The target is a SnoaL-like protein from Allonocardiopsis opalescens, possibly a single domain of it. The site spans strands, loops and a helical stretch, and the binder is a nanobody of 112 residues.

Target sequence: MMSEFNEAAVHTAVRGWYAALDRHDDVGAVLPYVVDEGFEMHMPEGVFYGRTGFLEWYERVVNTFFDEEHTVERVDVSFLGEETAKVAVRVNWQARVWEPPEPVSSWLGFDARQTWTVVWQDDSVRVRRYVIEGLEAMPGSAPL

Starting nanobody: EVQLVESGGGLVQAGGSLRLSCVASGITLRKYMMAWYRQPPGNERDWVATIFRGSISYADSVKGRFTVSRDNAKNTLYLQMNSLEPEDTATYYCWDISNKIWGQGTLVTVSS

Predicted starting complex, target first:
């Protein structure tokens, strides 16, 4: 069993994070991807701090979006020290939204540029800072 | 062309209330992620609240005191501000996240 802070571990954490989000996993299965203390999430809809902020963000996501699909297109890792890295992520995000009285759901398609700060904690990669740098609509996407 | 026009700002004493409005044209507000931000004098813009369809999120500093609502027939976004404090003094802006359009802002001054 290998447990090492390297590029492969970061790529695995990035893919695992989006897979968990796509499945709408129980929040208890998603929390291990973030740090215990000092978490920050800078989203288009606002800034969320700590465990409380993460829980609020996740509840909103799972109650707002369905049929989510993240496709990771690029992950660039820059190590800042033995236990910290900056990660540039390019990810395509697709989802659907619906609310009455709409006759059908609306498709959302976006290309996202993100910057993460991750740390090595408890033999795992954990996100400390999660920032959406940009979000570009795909042709045909409903507005966000 | 998307335009956002805020109104309802003014001078109010601490503990008072104000209701801000943001009238939109060029978009159907109900379908867009819209936010309220505020800029205290000499400071950067701070996030206040966001509404997307039926989902609303608030910054910690305003929870329980501010309420966002929307009148779809009037294509207008509201910010009801209660229990105002001097720290709430700022120019308030509505923002269309997708089109990256800001309104001109409306000034709220809370006196102690």
């Amino acid at each position: 069993m290998m447990s090492e802070f390297n590029e492969a571990a970061v790529h695995t954490a990035v893919r695992g994070w989006y897979a968990a989000l796509d499945r709408h996993d129980d929040v208890g299965a998603v929390l291990p991807y973030v740090v215990d203390e000092g978490f920050e999430m800078h989203m288009p809809e606002g800034v969320f701090y700590g465990r409380t902020g993460f829980l609020e963000w996740y509840e909103r996501v799972v109650n707002t979006f369905f049929d989510e699909e993240h496709t990771v297109e690029r992950v660039d890792v820059s190590f800042l020290g033995e236990e910290t890295a900056k990660v540039a992520v390019r990810v395509n995000w697709q989802a659907r939204v619906w609310e009455p009285p709409e006759p059908v759901s609306s498709w959302l398609g976006f290309d996202a540029r993100q910057t993460w700060t991750v740390v090595w904690q408890d033999d795992s990669v954990r996100v400390r800072r999660y920032v959406i740098e940009g979000l570009e609509a795909m042709p045909g996407s409903a507005p966000l | 062309e998307v335009q956002l026009v805020e109104s309802g700002g003014g001078l109010v004493q601490a503990g008072g209330s104000l209701r801000l409005s943001c009238v939109a044209s060029g978009i159907t507000l109900r379908k867009y992620m819209m936010a309220w931000y505020r800029q205290p004098p000499g400071n950067e813009r701070d996030w206040v609240a966001t509404i997307f369809r039926g989902s609303i999120s608030y910054a910690d500093s305003v929870k329980g005191r501010f309420t966002v609502s929307r009148d779809n027939a009037k294509n207008t976004l509201y910010l009801q501000m209660n229990s105002l404090e001097p720290e709430d003094t700022a120019t308030y802006y509505c923002w269309d996240i997708s089109n990256k359009i800001w309104g001109q802002g409306t000034l709220v001054t809370v006196s102690s």

Numbering runs sequentially along each chain, not by an antibody scheme. The target offers nonpolar surface at P44, F48, V97, P143 and L144, negative charge at E45, E56, E99 and E102, and positive charge at R60. All structures and binding outcomes here are computed, not measured. Each candidate is made from the best design so far, called the baseline, and compared with it.

What G54R does is boost predicted binding. In the binder's CDR2, glycine only grazes target E99, whereas arginine lies against it and forms a hydrogen bond involving the backbone. A long, positive side chain probably suits this acidic loop. G54R joins the baseline.

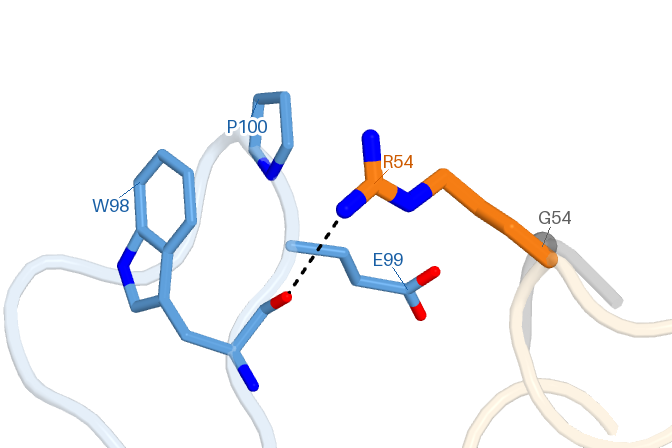
G54R beside target W98, E99 and P100, with the old side chain gray, the new one orange and target residues blue. In every panel, a dashed line is a polar contact in that particular model; the text goes by what most predictions agree on, which may be fewer bonds.

Engineered into the baseline, Y32G/R53S greatly loosens modelled binding. Before the edits, Y32 in CDR1 rests on target P143, while R53 in CDR2 touches target V97 and forms salt bridges with E99 and E102. The candidate cannot be placed reliably. Shrinking both side chains probably strips away contact, though their effects cannot be separated.

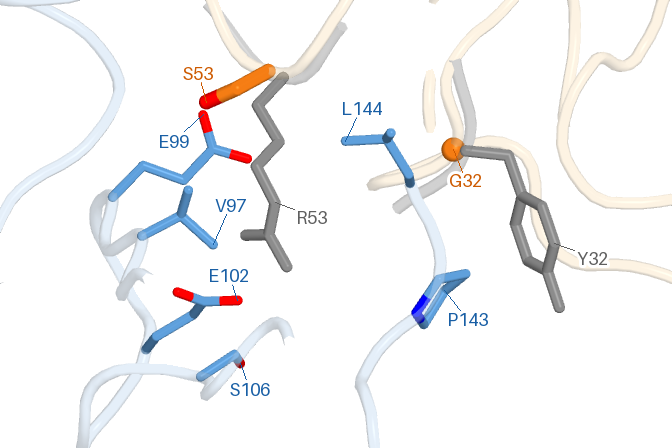
Y32G/R53S laid onto the baseline pose, near target V97, E99, E102 and P143.

Under K31L, predicted affinity falls sharply. This CDR1 lysine only brushes target P143, yet the leucine candidate has no dependable bound structure. The contacts do not explain the loss, a reminder that a lightly engaged residue is not always free to change.

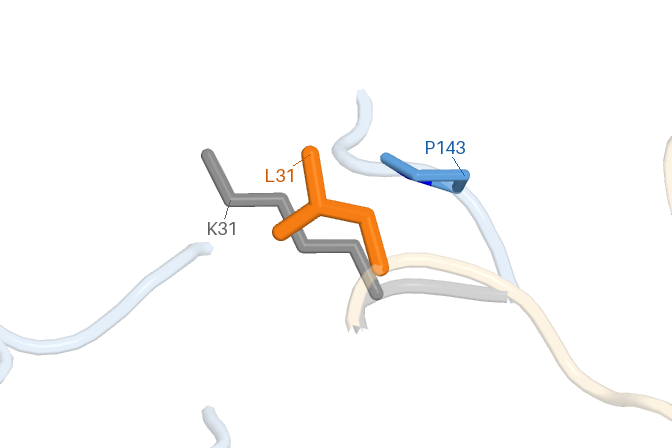
K31L laid onto the baseline pose, beside target P143.

S55Q is expected to make the binder less potent. Serine in CDR2 skims the target helix at R60 and T64, and glutamine adds only a faint touch on N63. The extra length buys no firm contact, but why it does harm is unclear.

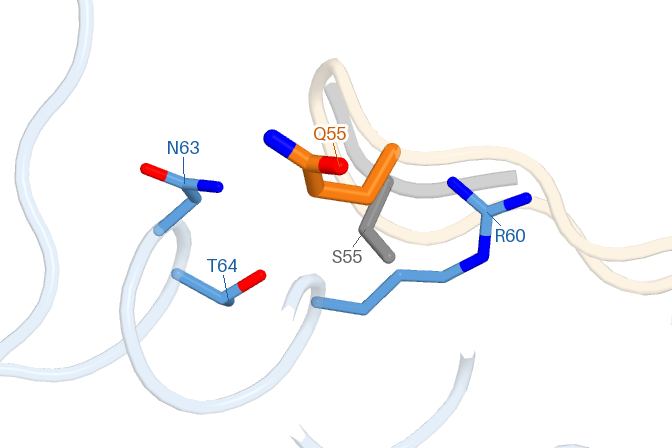
S55Q with target R60, N63 and T64.

The effect of S57E is a large drop in computed binding. The CDR2 serine sits against target F48 and hydrogen-bonds to R60; with glutamate, no trustworthy pose emerges. An acid might seem a natural partner for R60, but target E45 and E56 are also close and may repel it.

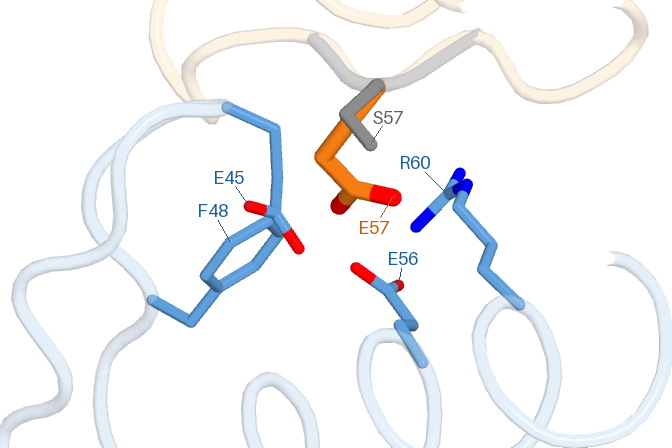
S57E laid onto the baseline pose, among target E45, F48, E56 and R60.

Built into the baseline, M34I/I56T greatly tightens predicted binding. Position 34 in CDR1 has no lasting target contact before or after. In CDR2, I56 has a backbone hydrogen bond to target R60, which T56 merely grazes in this model. The contacts do not account for the gain, which might come from how the binder supports its loops. Neither edit can be credited alone, and both are carried forward.

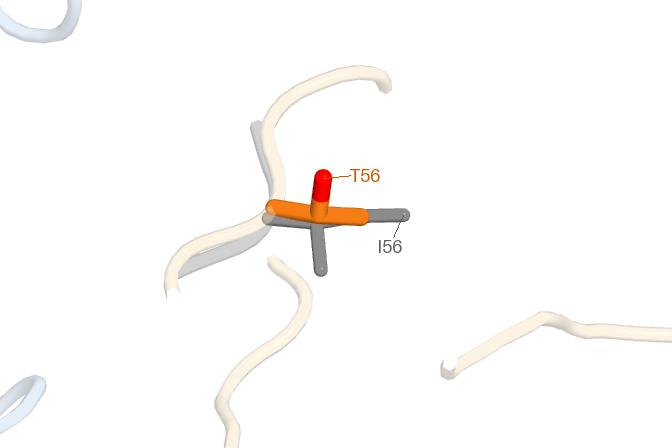
I56T, with no target residue close enough to be drawn.

With Y32K/I97T, modelled affinity moves steeply downward. Binder Y32 normally covers target P143, and I97 in CDR3 covers target P44. The candidate's placement is uncertain, but proline rings offer nonpolar faces that lysine and threonine may match poorly. Either edit could be responsible.

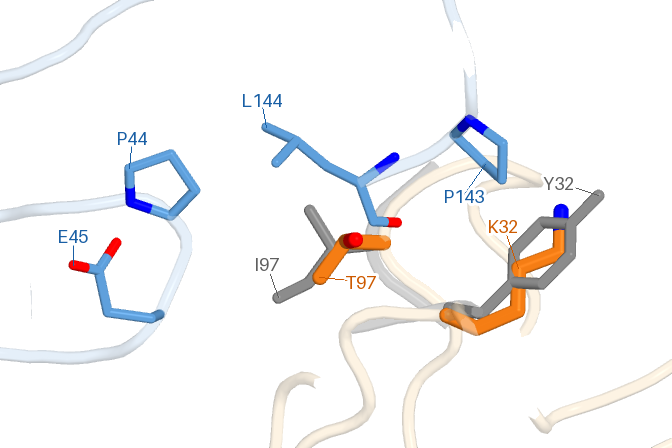
Y32K/I97T laid onto the baseline pose, near target P44, E45, P143 and L144.

I97F is predicted to render the binder more potent. Phenylalanine keeps the contact with target P44 and also reaches L135 and L144. Its broad ring appears to cover this hydrophobic patch more fully than isoleucine does. I97F enters the baseline.

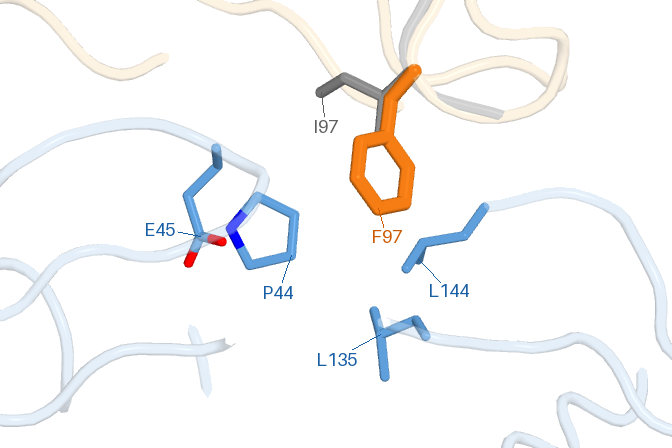
I97F with target P44, E45, L135 and L144.

What K31F/S98P does is cut predicted binding severely. Binder F31, like the lysine, only brushes target P143, and it adds a faint touch on E102. In CDR3, S98 hydrogen-bonds to the backbone of target L144, which proline hardly reaches. Proline has no hydrogen-bond donor and restricts loop shape, so it is the likelier cause, although it is not tested alone.

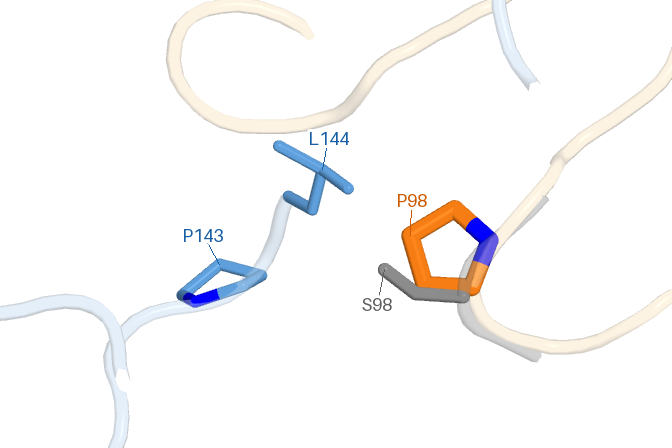
S98P with target P143 and L144.

Introduced into the baseline, R54W/S57R weakens computed binding by a wide margin. Binder W54 lies against target T64, V97 and E99 but loses the hydrogen bond to E99. Binder R57 bonds to the backbone of target E45 and V47 and pairs with E56, while approaching the like charge of R60. Binder S55 gains a hydrogen bond to that arginine, but framework W47 loses its hydrogen bond to target E45 and its packing on V47 and F48. The new contacts seem not to repay those displaced.

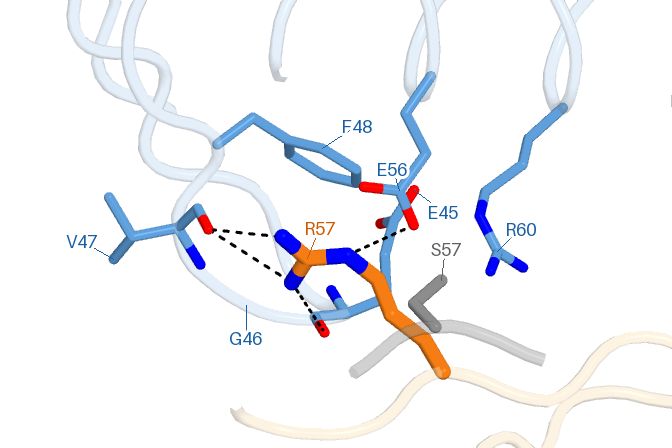
S57R with target E45, V47, F48, E56 and R60.

Under S55T, predicted affinity hardly moves. Threonine settles against target R60, which serine only skims, and binder R54 gains a salt bridge with target E99. Binder S57 loses its own contact with R60, however, so the changes may cancel. The baseline keeps S55.

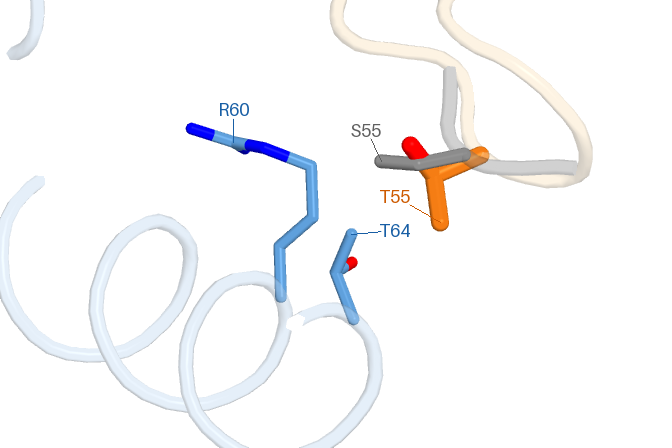
S55T with target R60 and T64.

R53K is expected to leave the binder far less potent. Lysine keeps the packing on target V97 and E99 and the salt bridge with E102. The salt bridge with E99 disappears, as does the hydrogen bond from binder R54 to that residue. Evidently, keeping the charge is not enough, perhaps because lysine lacks arginine's flat, broad end.

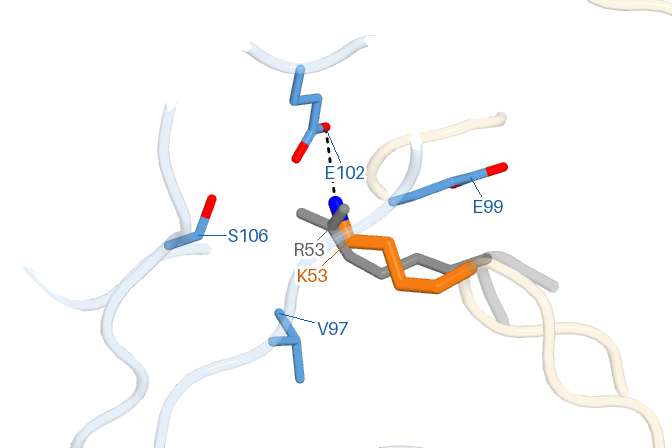
R53K with target V97, E99, E102 and S106.

The effect of S57T/F97L is to reduce modelled binding. Binder L97 still touches target P44 and L144 but no longer reaches L135. Binder T57 gains a hydrogen bond to the backbone of target E45, while binder W47 loses its own, along with its contact on target F48. Either the smaller side chain at 97 or the disturbance of W47 could explain the decline.

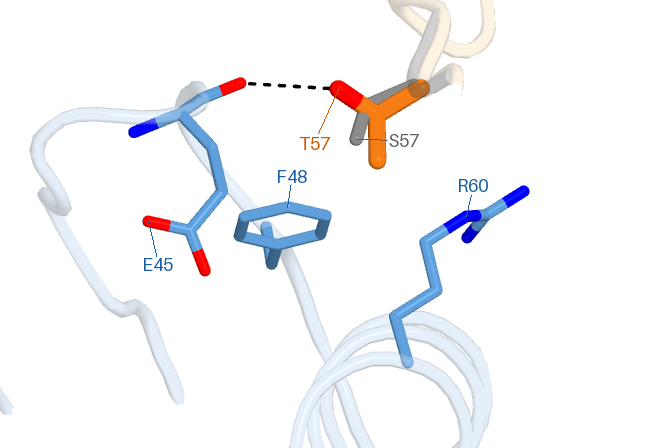
S57T with target E45, F48 and R60.

Engineered into the baseline, K31F/S57W roughly preserves predicted binding. Binder F31 stays at the margin, while the new tryptophan extends beyond target F48 and R60 to E45 and V61. Binder S55 and Y58 gain hydrogen bonds to target T64 and E56 respectively, but binder R53 loses its salt bridge with target E99. Position 57 can thus accept bulk, at least in this pairing. Neither edit is kept.

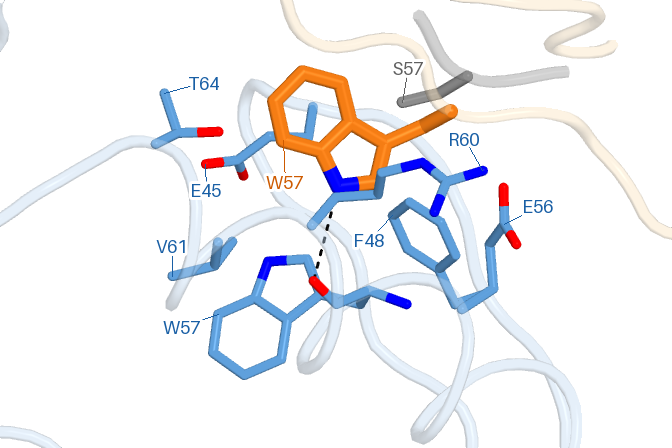
Binder edit S57W with target E45, F48, E56, R60 and V61.

With R30K/R53Y, computed affinity stays about level. In CDR1, K30 keeps the salt bridge with target E102 but not E99. Binder Y53 gives up arginine's salt bridges and lies along target V97, W98 and E99. Binder R54 shifts from target E99 to P100, and framework R70 pairs with E99, possibly compensating. The baseline is unchanged.

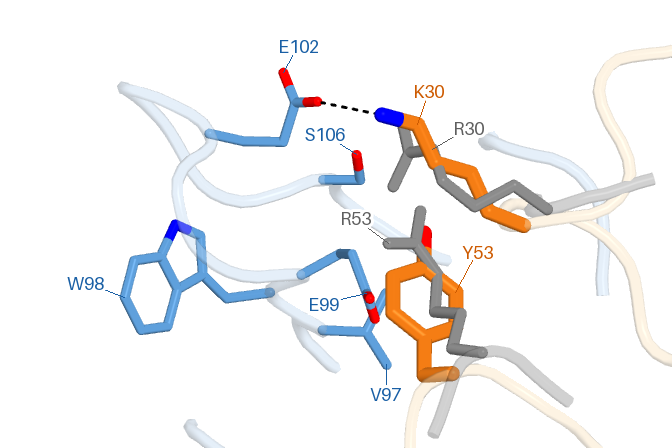
R30K/R53Y with target V97, W98, E99 and E102.

R53Y alone is predicted to leave the binder about equally potent. Tyrosine retains the packing on target V97 and E99, and binder R70 again supplies a salt bridge to E99. Since lysine fares so much worse, a broad, flat side chain may matter more here than charge, provided another residue can serve the acid. The baseline retains R53.

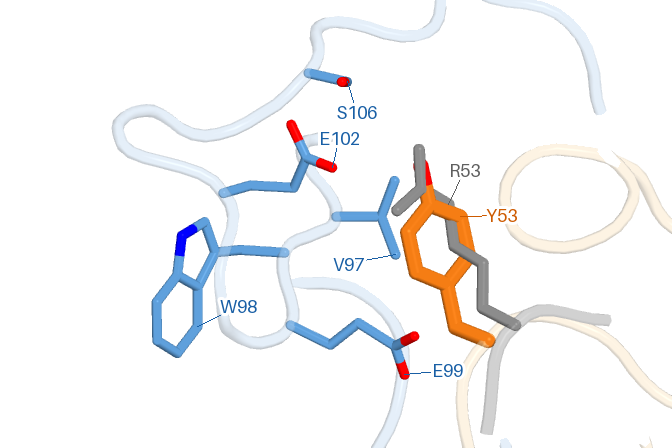
R53Y with target V97, W98, E99 and E102.

What R30H does is leave predicted binding much as it was. Arginine forms salt bridges with target E99 and E102, whereas histidine makes no persistent contact. Those bridges may add little, as is common for charge pairs exposed to water. The edit is not adopted.

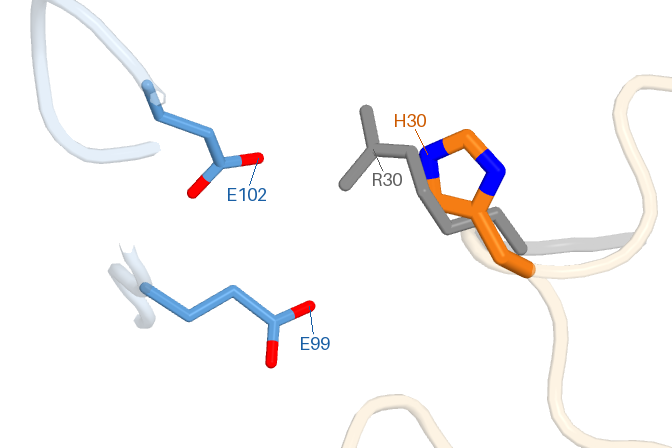
R30H with target E99 and E102.

Placed in the baseline, Y32L/M33Y drastically loosens modelled binding. Beforehand, binder Y32 rests on target P143, and binder M33 nestles among target P44, E45 and L144, with a backbone-to-backbone hydrogen bond to L144. The candidate yields no reliable complex. A rigid tyrosine may not fit where flexible methionine does, though losing the ring at 32 could matter as much.

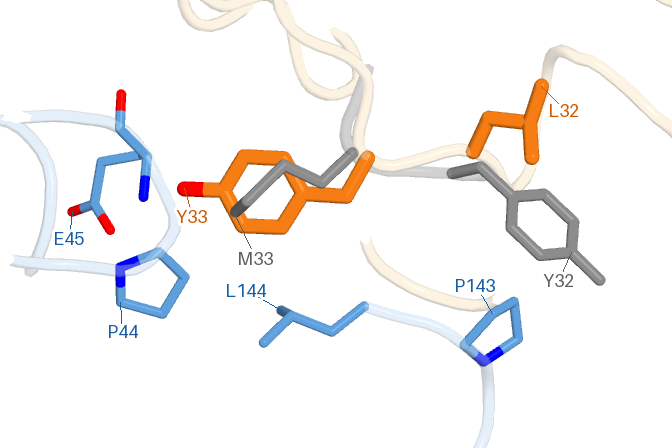
Y32L/M33Y laid onto the baseline pose, near target P44, E45, P143 and L144.

The best design overall carries M34I/G54R/I56T/I97F. It is predicted to bind far better than the start, with a confidently modelled interface in which binder T56 does make a backbone hydrogen bond to target R60.

Final nanobody: EVQLVESGGGLVQAGGSLRLSCVASGITLRKYMIAWYRQPPGNERDWVATIFRRSTSYADSVKGRFTVSRDNAKNTLYLQMNSLEPEDTATYYCWDFSNKIWGQGTLVTVSS

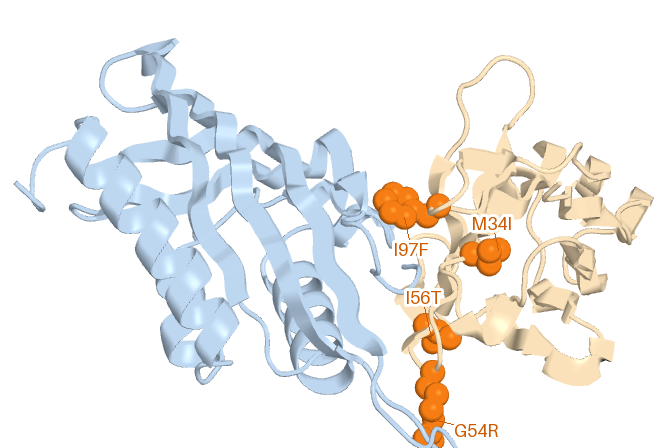
The whole final complex, with the target pale blue, the binder pale orange and side chains that differ from the start as orange spheres.

The predictions favor a binder that covers the target's nonpolar patch at P44, L135, P143 and L144, using phenylalanine at 97 alongside Y32 and M33, with S98 bonding to the target backbone. Facing the acidic loop at target E99 and E102, they favor arginine at 54 and arginine or tyrosine at 53, while the charge of binder R30 appears dispensable. Binder W47 and T50 hold the backbone of target E45, and binder F52 rests on target T64, F65 and L144, though these positions are untested. Serine suffices at binder 55 and 57, and I34 and T56 are best kept together.

The predictions argue against leucine at binder 31, lysine at 53, glutamine at 55 and glutamate at 57. Less directly, because the evidence comes from paired edits, they also discourage removing the ring at 32, placing proline at 98, and making new contacts from 57 at the expense of W47.